# An antibody Fv against HypA, residue by residue

## The starting design

We began with an antibody Fv modelled against the helices and adjoining loops of the hydrogenase maturation factor HypA. All the structures and binding outcomes here were computed, not measured.

The target: MHELSLIEALIEELDNQSKSNEWGKILKVNLKVGAMRQVIPEVMVFAFQVATEGTFLDGAKLELDVVPIRWKCRTCGKEWSEEKATTGLCEECGSVDVELLNGMELEIESLEVEDINVTEN

The starting design, numbered sequentially along each chain: VH: EVQLVESGGGLVQPGGSLRLSCAASGFTFSSYSMNWVRQAPGKGLEWVSWISSSSSYIYYADSVKGRFTISRDNAKNSLSLQMNSLRDEDTAVYYCARFVFSRLSGYEGVWGQGTTVTVSS VL: DIQMTQSPSSVSASVGDRVTITCRASQGISYLLAWYQQKPGKAPKFLIYAASKLQSGVPSRFSGSGSGTDFTLTISSLQPEDFATYYCLQLYSPPFTFGGGTKVEIK

Co-folded model of the target and the binder:
């Protein structure tokens, strides 16, 4: 499962960072995902919900920011964006010599964590 | 000991309503998603509905959408299924269940004992 | 919807026999498959989760294997209490769906 593997990797990364930074409970995860990864957002959210059951991430929300695919033709220099993966053929000059600029992102954009309370007398 | 105990089954006429309850004990109920599953006489199991630990996400089988409502009360460790517009084909033993989704899980899958719903014209 | 095709539908076996049951998914479901046992008039009992992980208290003669689309439950040496019906359940995505079952009967 593509989405499950991504979510398992995310959970491991969050565990490592949470321990290293001594965070309180993570409430929300904003994840940037490139469209070239061909994830189904509903499946990603479901996988996150069930994979975090009974863990330190219990009850946390996952929000996805899907980054469009962006190409550059190495022959003519034209740049263009796509929402879904295609052949990557340059429509300006017909070249197949194209560079992927965006679309493979998988990174934590931001986190919402509980505030750490100041110890009081 | 982990236990799930269903109640509220009975005999009802087509078009009637019935509310099933599931009492959970022996685990932190609020940390886990829950399911209703049914078994018609002489048939295999059919999944009915799933609810996330916080109730933020809910899914239904097509055969019950618009007629059944799953809910939970985490303060009372209780799962519920409100069944409206009952049909002959809804006759079954109804189970509540906790499923295991993670291979790194420290928890177990659990079935309740079942409660019988008979819809008779 | 993901369809689960389970085979055989029944098997006739003796105590001490090795029994193998297969389950095939209509699409890849990774390791998200459970096996459970059910006896007549009784609630189901989970045996295997995540394709290969034994539930606590399940005898070691039960084992599960597979990933993707093809999965196997094996009972290495059948015991009298193992005569029951066995089902697979995919947990990849709702609607969660079940195999048709395999009835293990005394020969």
């Amino acid at each position: 499962m593509h989405e499950l593997s991504l979510i398992e990797a995310l959970i491991e990364e969050l565990d490592n960072q949470s321990k290293s930074n001594e965070w309180g409970k993570i409430l929300k995860v904003n994840l940037k995902v490139g469209a070239m990864r061909q994830v189904i957002p509903e499946v990603m959210v479901f996988a996150f919900q069930v994979a975090t059951e009974g863990t330190f991430l219990d009850g946390a929300k996952l929000e996805l920011d899907v980054v469009p695919i962006r190409w550059k033709c190495r022959t003519c220099g034209k740049e263009w964006s796509e929402e879904k993966a295609t052949t990557g053929l340059c429509e300006e000059c017909g070249s197949v010599d194209v560079e992927l600029l965006n679309g493979m992102e998988l990174e934590i954009e931001s986190l919402e964590v509980e505030d750490i309370n100041v110890t009081e007398n | 000991e982990v236990q799930l105990v269903e109640s509220g089954g009975g005999l009802v006429q087509p078009g009637g309503s019935l509310r099933l309850s599931c009492a959970a004990s022996g685990f932190t109920f609020s940390s886990y998603s829950m399911n209703w599953v049914r078994q018609a006489p002489g048939k295999g199991l059919e999944w009915v509905s799933w609810i996330s630990s916080s109730s933020s996400y809910i899914y239904y089988a097509d055969s019950v959408k618009g007629r059944f409502t799953i809910s939970r009360d985490n303060a009372k460790n209780s799962l519920s299924l409100q069944m409206n517009s009952l049909r002959d084909e809804d006759t079954a033993v109804y189970y509540c269940a906790r499923f295991v989704f993670s291979r790194l899980s420290g928890y177990e899958g659990v079935w309740g004992q079942g409660t019988t719903v008979t819809v008779s014209s | 919807d993901i369809q689960m095709t389970q085979s055989p539908s029944s098997v006739s076996a003796s105590v001490g026999d090795r029994v193998t049951i297969t389950c095939r998914a209509s699409q890849g479901i990774s390791y998200l498959l459970a096996w459970y046992q059910q006896k007549p008039g009784k609630a189901p009992k989970f045996l295997i989760y995540a394709a290969s992980k034994l539930q606590s208290g399940v005898p070691s003669r039960f084992s599960g294997s597979g990933s993707g689309t093809d999965f196997t439950l094996t009972i290495s040496s059948l015991q009298p209490e193992d005569f029951a019906t066995y089902y697979c359940l995919q947990l990849y995505s709702p609607p969660f769906t079940f195999g048709g079952g395999t009835k293990v009967e005394i020969k």

Heavy-chain Trp50 and Tyr59 and light-chain Pro94 and Phe96 gathered around target Phe46, while heavy-chain Trp50 and Phe101 covered target Val50. Light-chain Tyr31 and Leu32 rested against target Leu4. Heavy-chain Ser33 and Tyr107 hydrogen-bonded to target Glu53, and heavy-chain Arg103 paired with target Glu8.

Each mutant was built from, and compared with, the best design so far, which I'll call the working design.

## Target Phe46, Val50 and the surrounding acids

Looking at heavy-chain F101L with light-chain F96A, the predicted verdict on binding was strongly unfavorable. The two rings had touched target Val50 and Phe46, respectively. This mutant could not be placed reliably, so lost hydrophobic packing was only an inference.

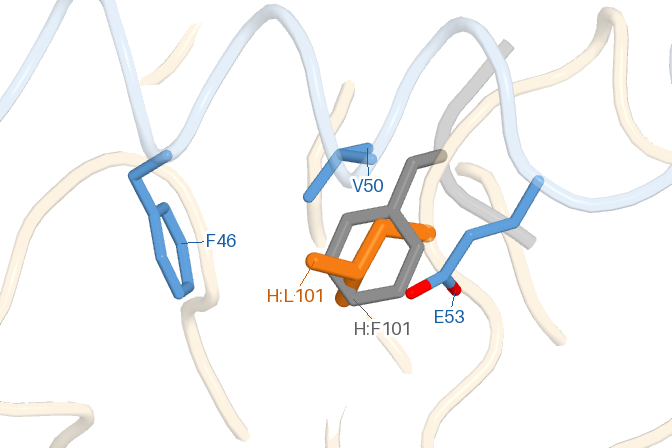
Heavy-chain F101L near target Phe46, Val50 and Glu53, with the old side chain gray, the new one orange and target residues blue. These views use one predicted model apiece and draw its polar contacts as dashes; the discussion ignores those that don't recur across predictions.

The mutant carrying heavy-chain W50Y and F101T was predicted to lose affinity. Its position on HypA was uncertain, but both replacements were smaller and more polar, and plausibly covered target Phe46 and Val50 less well.

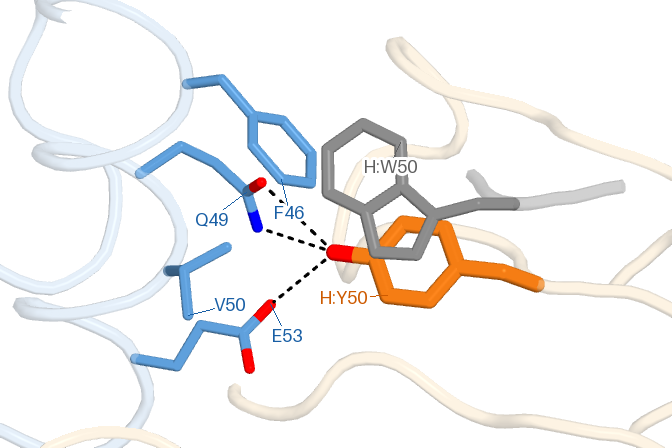
Heavy-chain W50Y beside target Phe46, Gln49, Val50 and Glu53.

For heavy-chain W50M with Y57H, computed affinity declined sharply. Methionine removed the broad ring over target Phe46 and Val50, and histidine shrank the one against target Val45 and Gln49. No dependable structure emerged, and I couldn't apportion the loss.

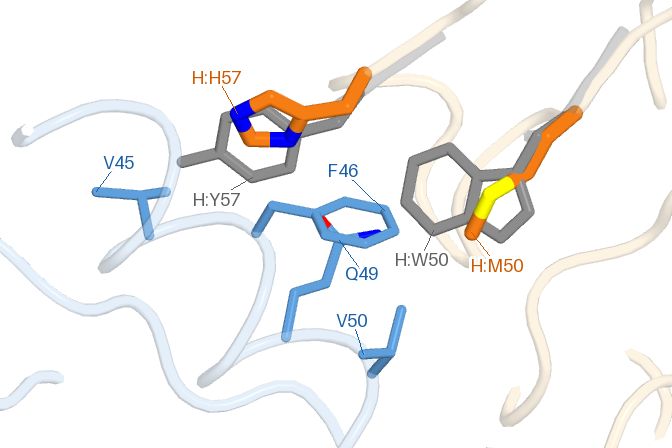
Heavy-chain W50M and Y57H with target Val45, Phe46, Gln49 and Val50.

With heavy-chain R103E and light-chain F96R, the modelled verdict was strongly unfavorable. An acid replaced the salt-bridge partner of target Glu8, and a charged side chain replaced a ring beside target Phe46. Repulsion or buried charge could have been responsible, though the binding geometry was unresolved.

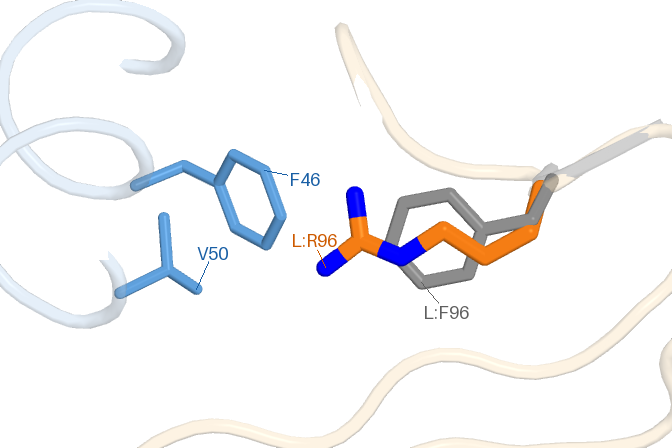
Light-chain F96R, laid onto the earlier design's pose, near target Phe46 and Val50.

Combining heavy-chain S31Y with light-chain P94N was expected to cost a great deal of affinity. The serine had hydrogen-bonded to target Asp58, and the proline had leaned on target Phe46. Tyrosine may have been too bulky, or asparagine may have loosened its loop, but there was no trustworthy complex to check. The starting sequence remained the working design.

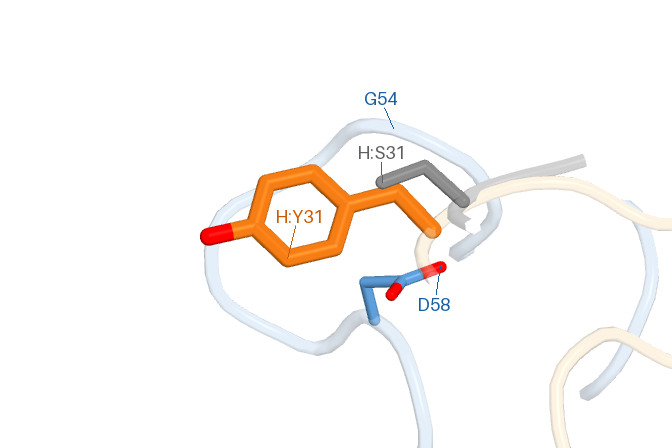
Heavy-chain S31Y next to target Gly54 and Asp58.

## The light-chain loops and heavy-chain CDR3

For heavy-chain Y107G with light-chain S30D, predicted affinity improved. Glycine gave up the hydrogen bond to target Glu53, which heavy-chain Phe101 now touched. Light-chain Ser30 had lacked a consistent partner, whereas aspartate hydrogen-bonded to the backbone of target Met1 and lay against Met1 and Leu4. A carboxylate suits the exposed backbone at the start of a chain, although neither substitution was tested alone. Both entered the working design.

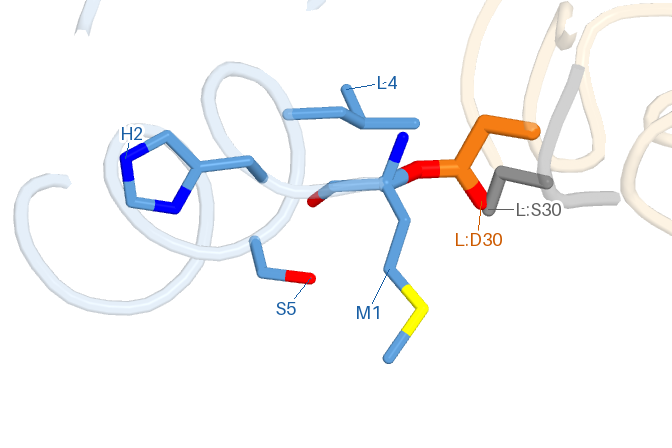
Light-chain S30D with target Met1, His2, Leu4 and Ser5.

Turning to light-chain S93F, the computed verdict was strongly favorable. Serine had only grazed target Phe46, but phenylalanine spread across Glu42, Val43 and Phe46, probably burying nonpolar surface that serine had left open. Heavy-chain Tyr59 traded target Phe46 for packing and a hydrogen bond with Glu42, and light-chain Asp30 stopped leaning on target Met1. This mutant became the working design.

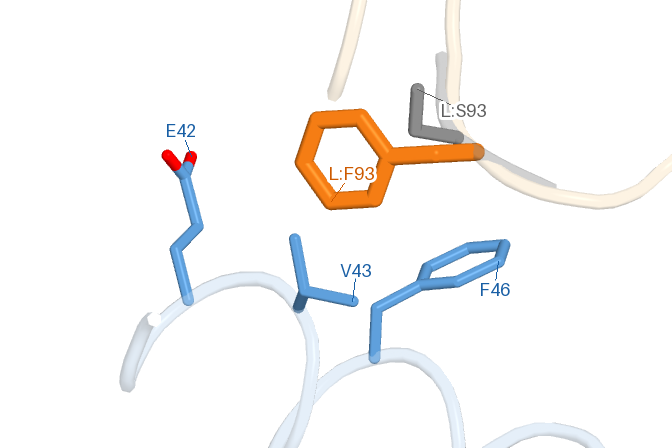
Light-chain S93F beside target Glu42, Val43 and Phe46.

The mutant with heavy-chain R103E and light-chain F93S was predicted to lose much affinity. The ring's packing and the salt bridge to target Glu8 disappeared. So did heavy-chain Tyr59's contacts with target Glu42 and heavy-chain Ser31's packing against target Asp58. Undoing the previous gain could explain much of this, leaving the charge reversal's share unclear.

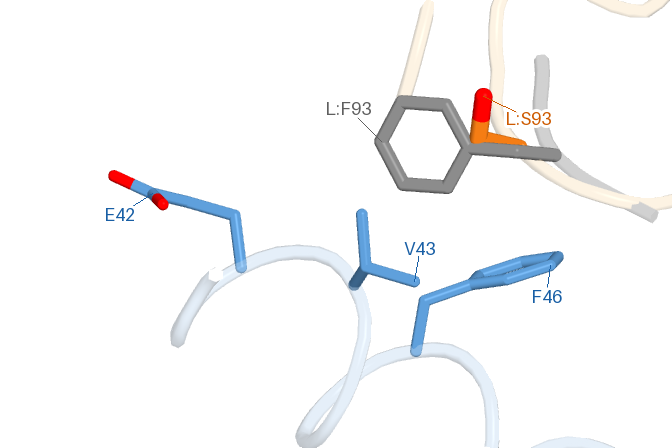
Light-chain F93S beside target Glu42, Val43 and Phe46.

## Along the target's helices

For heavy-chain L104K, modelled affinity held about steady. Leucine had rested on target Glu8 and Ile11, whereas lysine formed a salt bridge with Glu12, and heavy-chain Tyr59 lost its packing against target Glu42. The ion pair apparently did no more than offset the lost packing, and leucine stayed.

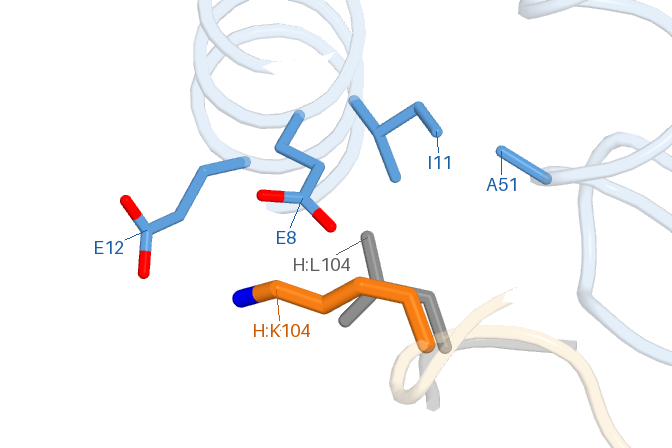
Heavy-chain L104K among target Glu8, Ile11, Glu12 and Ala51.

Looking at heavy-chain Y57T, the predicted verdict was neutral. A ring lying against target Val45 and Gln49 gave way to a small side chain hydrogen-bonding to Gln49, seemingly an even exchange. The working design was unchanged.

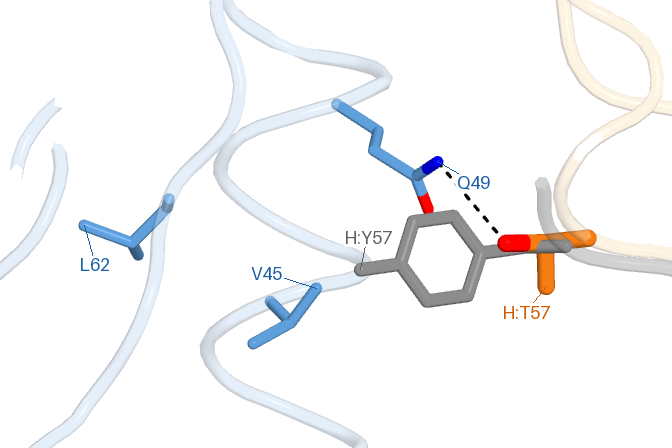
Heavy-chain Y57T near target Val45, Gln49 and Leu62.

The light-chain P94L mutant was expected to lose affinity. Both side chains touched target Phe46, so the contacts didn't explain it. Perhaps proline's constrained backbone helped position the neighboring light-chain Phe93 and Phe96.

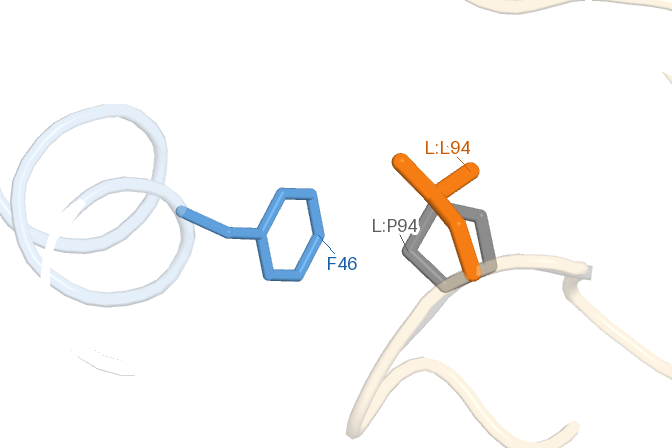
Light-chain P94L next to target Phe46.

For heavy-chain L104I with light-chain P94L, computed affinity declined. Isoleucine kept the contacts with target Glu8 and Ile11, and the new leucine still met target Phe46, though heavy-chain Tyr59 no longer lay against target Glu42. Given its effect alone, P94L was the likelier cause.

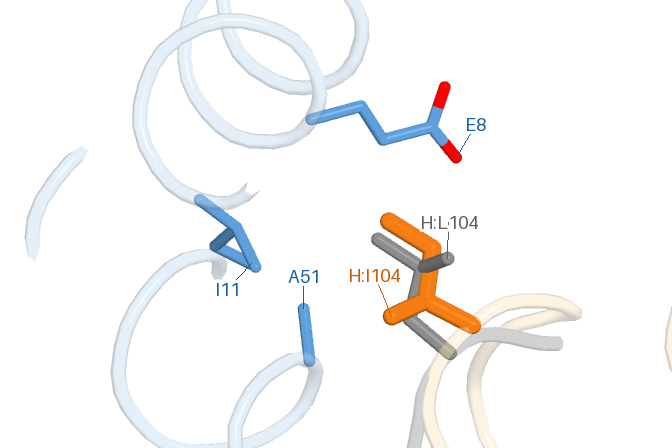
Heavy-chain L104I with target Glu8, Ile11 and Ala51.

On heavy-chain L104P, the modelled verdict was neutral. Proline let go of target Glu8 and Ile11, heavy-chain Ser102 left target Ala51, and heavy-chain Arg103 lost its salt bridge. Light-chain Asp30 shifted its packing from target Leu4 to Met1. That so much could change at little cost suggested this stretch of heavy-chain CDR3 contributed modestly. The substitution was not kept.

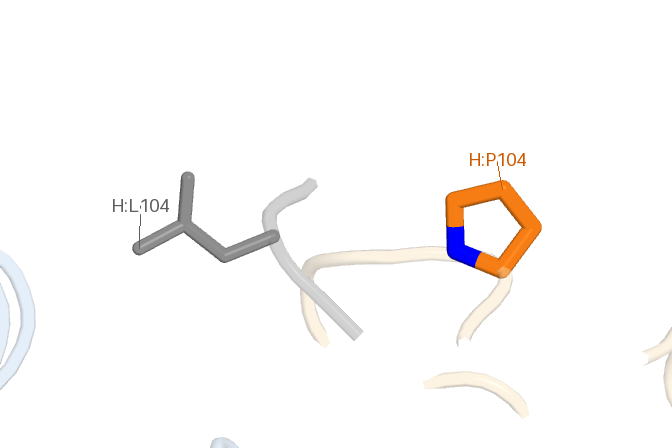
Heavy-chain L104P, with the old binder laid onto the new pose and no target residue close enough to draw.

The mutant pairing heavy-chain Y57T with light-chain L32A was predicted to gain affinity. Both smaller side chains now merely brushed the target, at Gln49 and Leu4 respectively. However, light-chain Asp30 gained hydrogen bonds to the backbone of target Leu4 and Ser5, and heavy-chain Leu104 reached target Glu12. Heavy-chain Tyr59 lost its contacts with target Glu42, and heavy-chain Ser31 its packing against target Asp58.

Since Y57T alone had been neutral, the gain pointed to L32A or to the combination. Alanine may have made room for the aspartate to settle at the start of the target helix, where backbone amides lack partners. Both substitutions were kept.

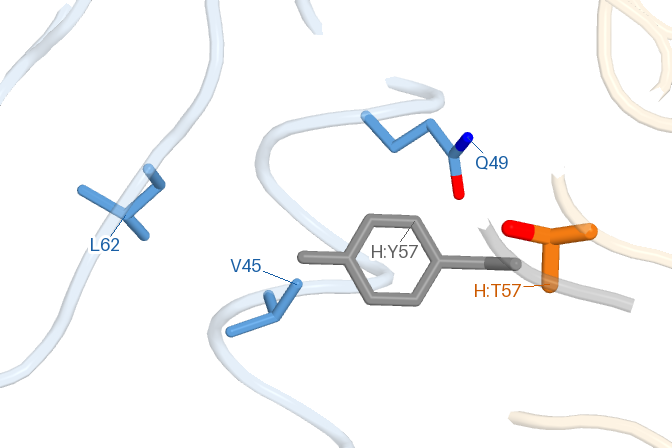
Heavy-chain Y57T in the double mutant, near target Val45, Gln49 and Leu62.

## The whole interface

That mutant was the best overall, with predicted binding far better than at the start. It carried heavy-chain Y57T and Y107G and light-chain S30D, L32A and S93F.

The final design: VH: EVQLVESGGGLVQPGGSLRLSCAASGFTFSSYSMNWVRQAPGKGLEWVSWISSSSSTIYYADSVKGRFTISRDNAKNSLSLQMNSLRDEDTAVYYCARFVFSRLSGGEGVWGQGTTVTVSS VL: DIQMTQSPSSVSASVGDRVTITCRASQGIDYALAWYQQKPGKAPKFLIYAASKLQSGVPSRFSGSGSGTDFTLTISSLQPEDFATYYCLQLYFPPFTFGGGTKVEIK

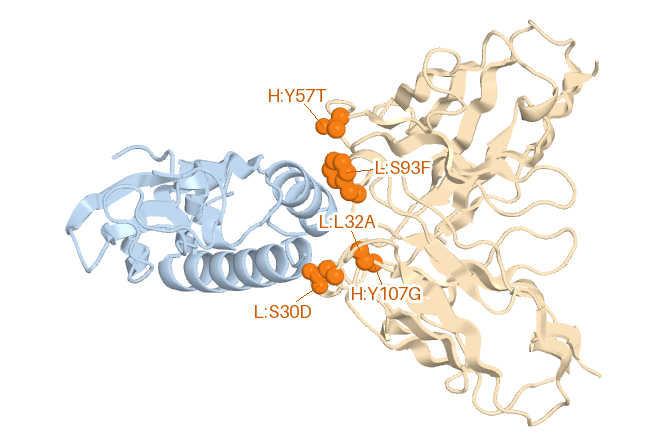
The final complex, with the target pale blue, the binder pale orange and side chains that differ from the start as orange spheres.

So what did HypA want? Above all, the predictions favored aromatic cover over target Val43, Phe46 and Val50. Light-chain Phe93 was the clearest case, with proline preferred to leucine beside it at position 94. Heavy-chain Trp50 and Phe101 and light-chain Phe96 completed the patch, though their evidence came from double mutants.

Around that core, the favored design offered light-chain Asp30 to the target's N-terminal backbone, with a small residue at light-chain 32. It also kept heavy-chain Ser31 and Ser33 hydrogen-bonded to target Asp58 and Glu53. Heavy-chain 104 tolerated varied side chains, and heavy-chain 57 accepted threonine.

The predictions argued against shrinking the core rings or putting charge among them and, less certainly, against an acid at heavy-chain 103 facing target Glu8.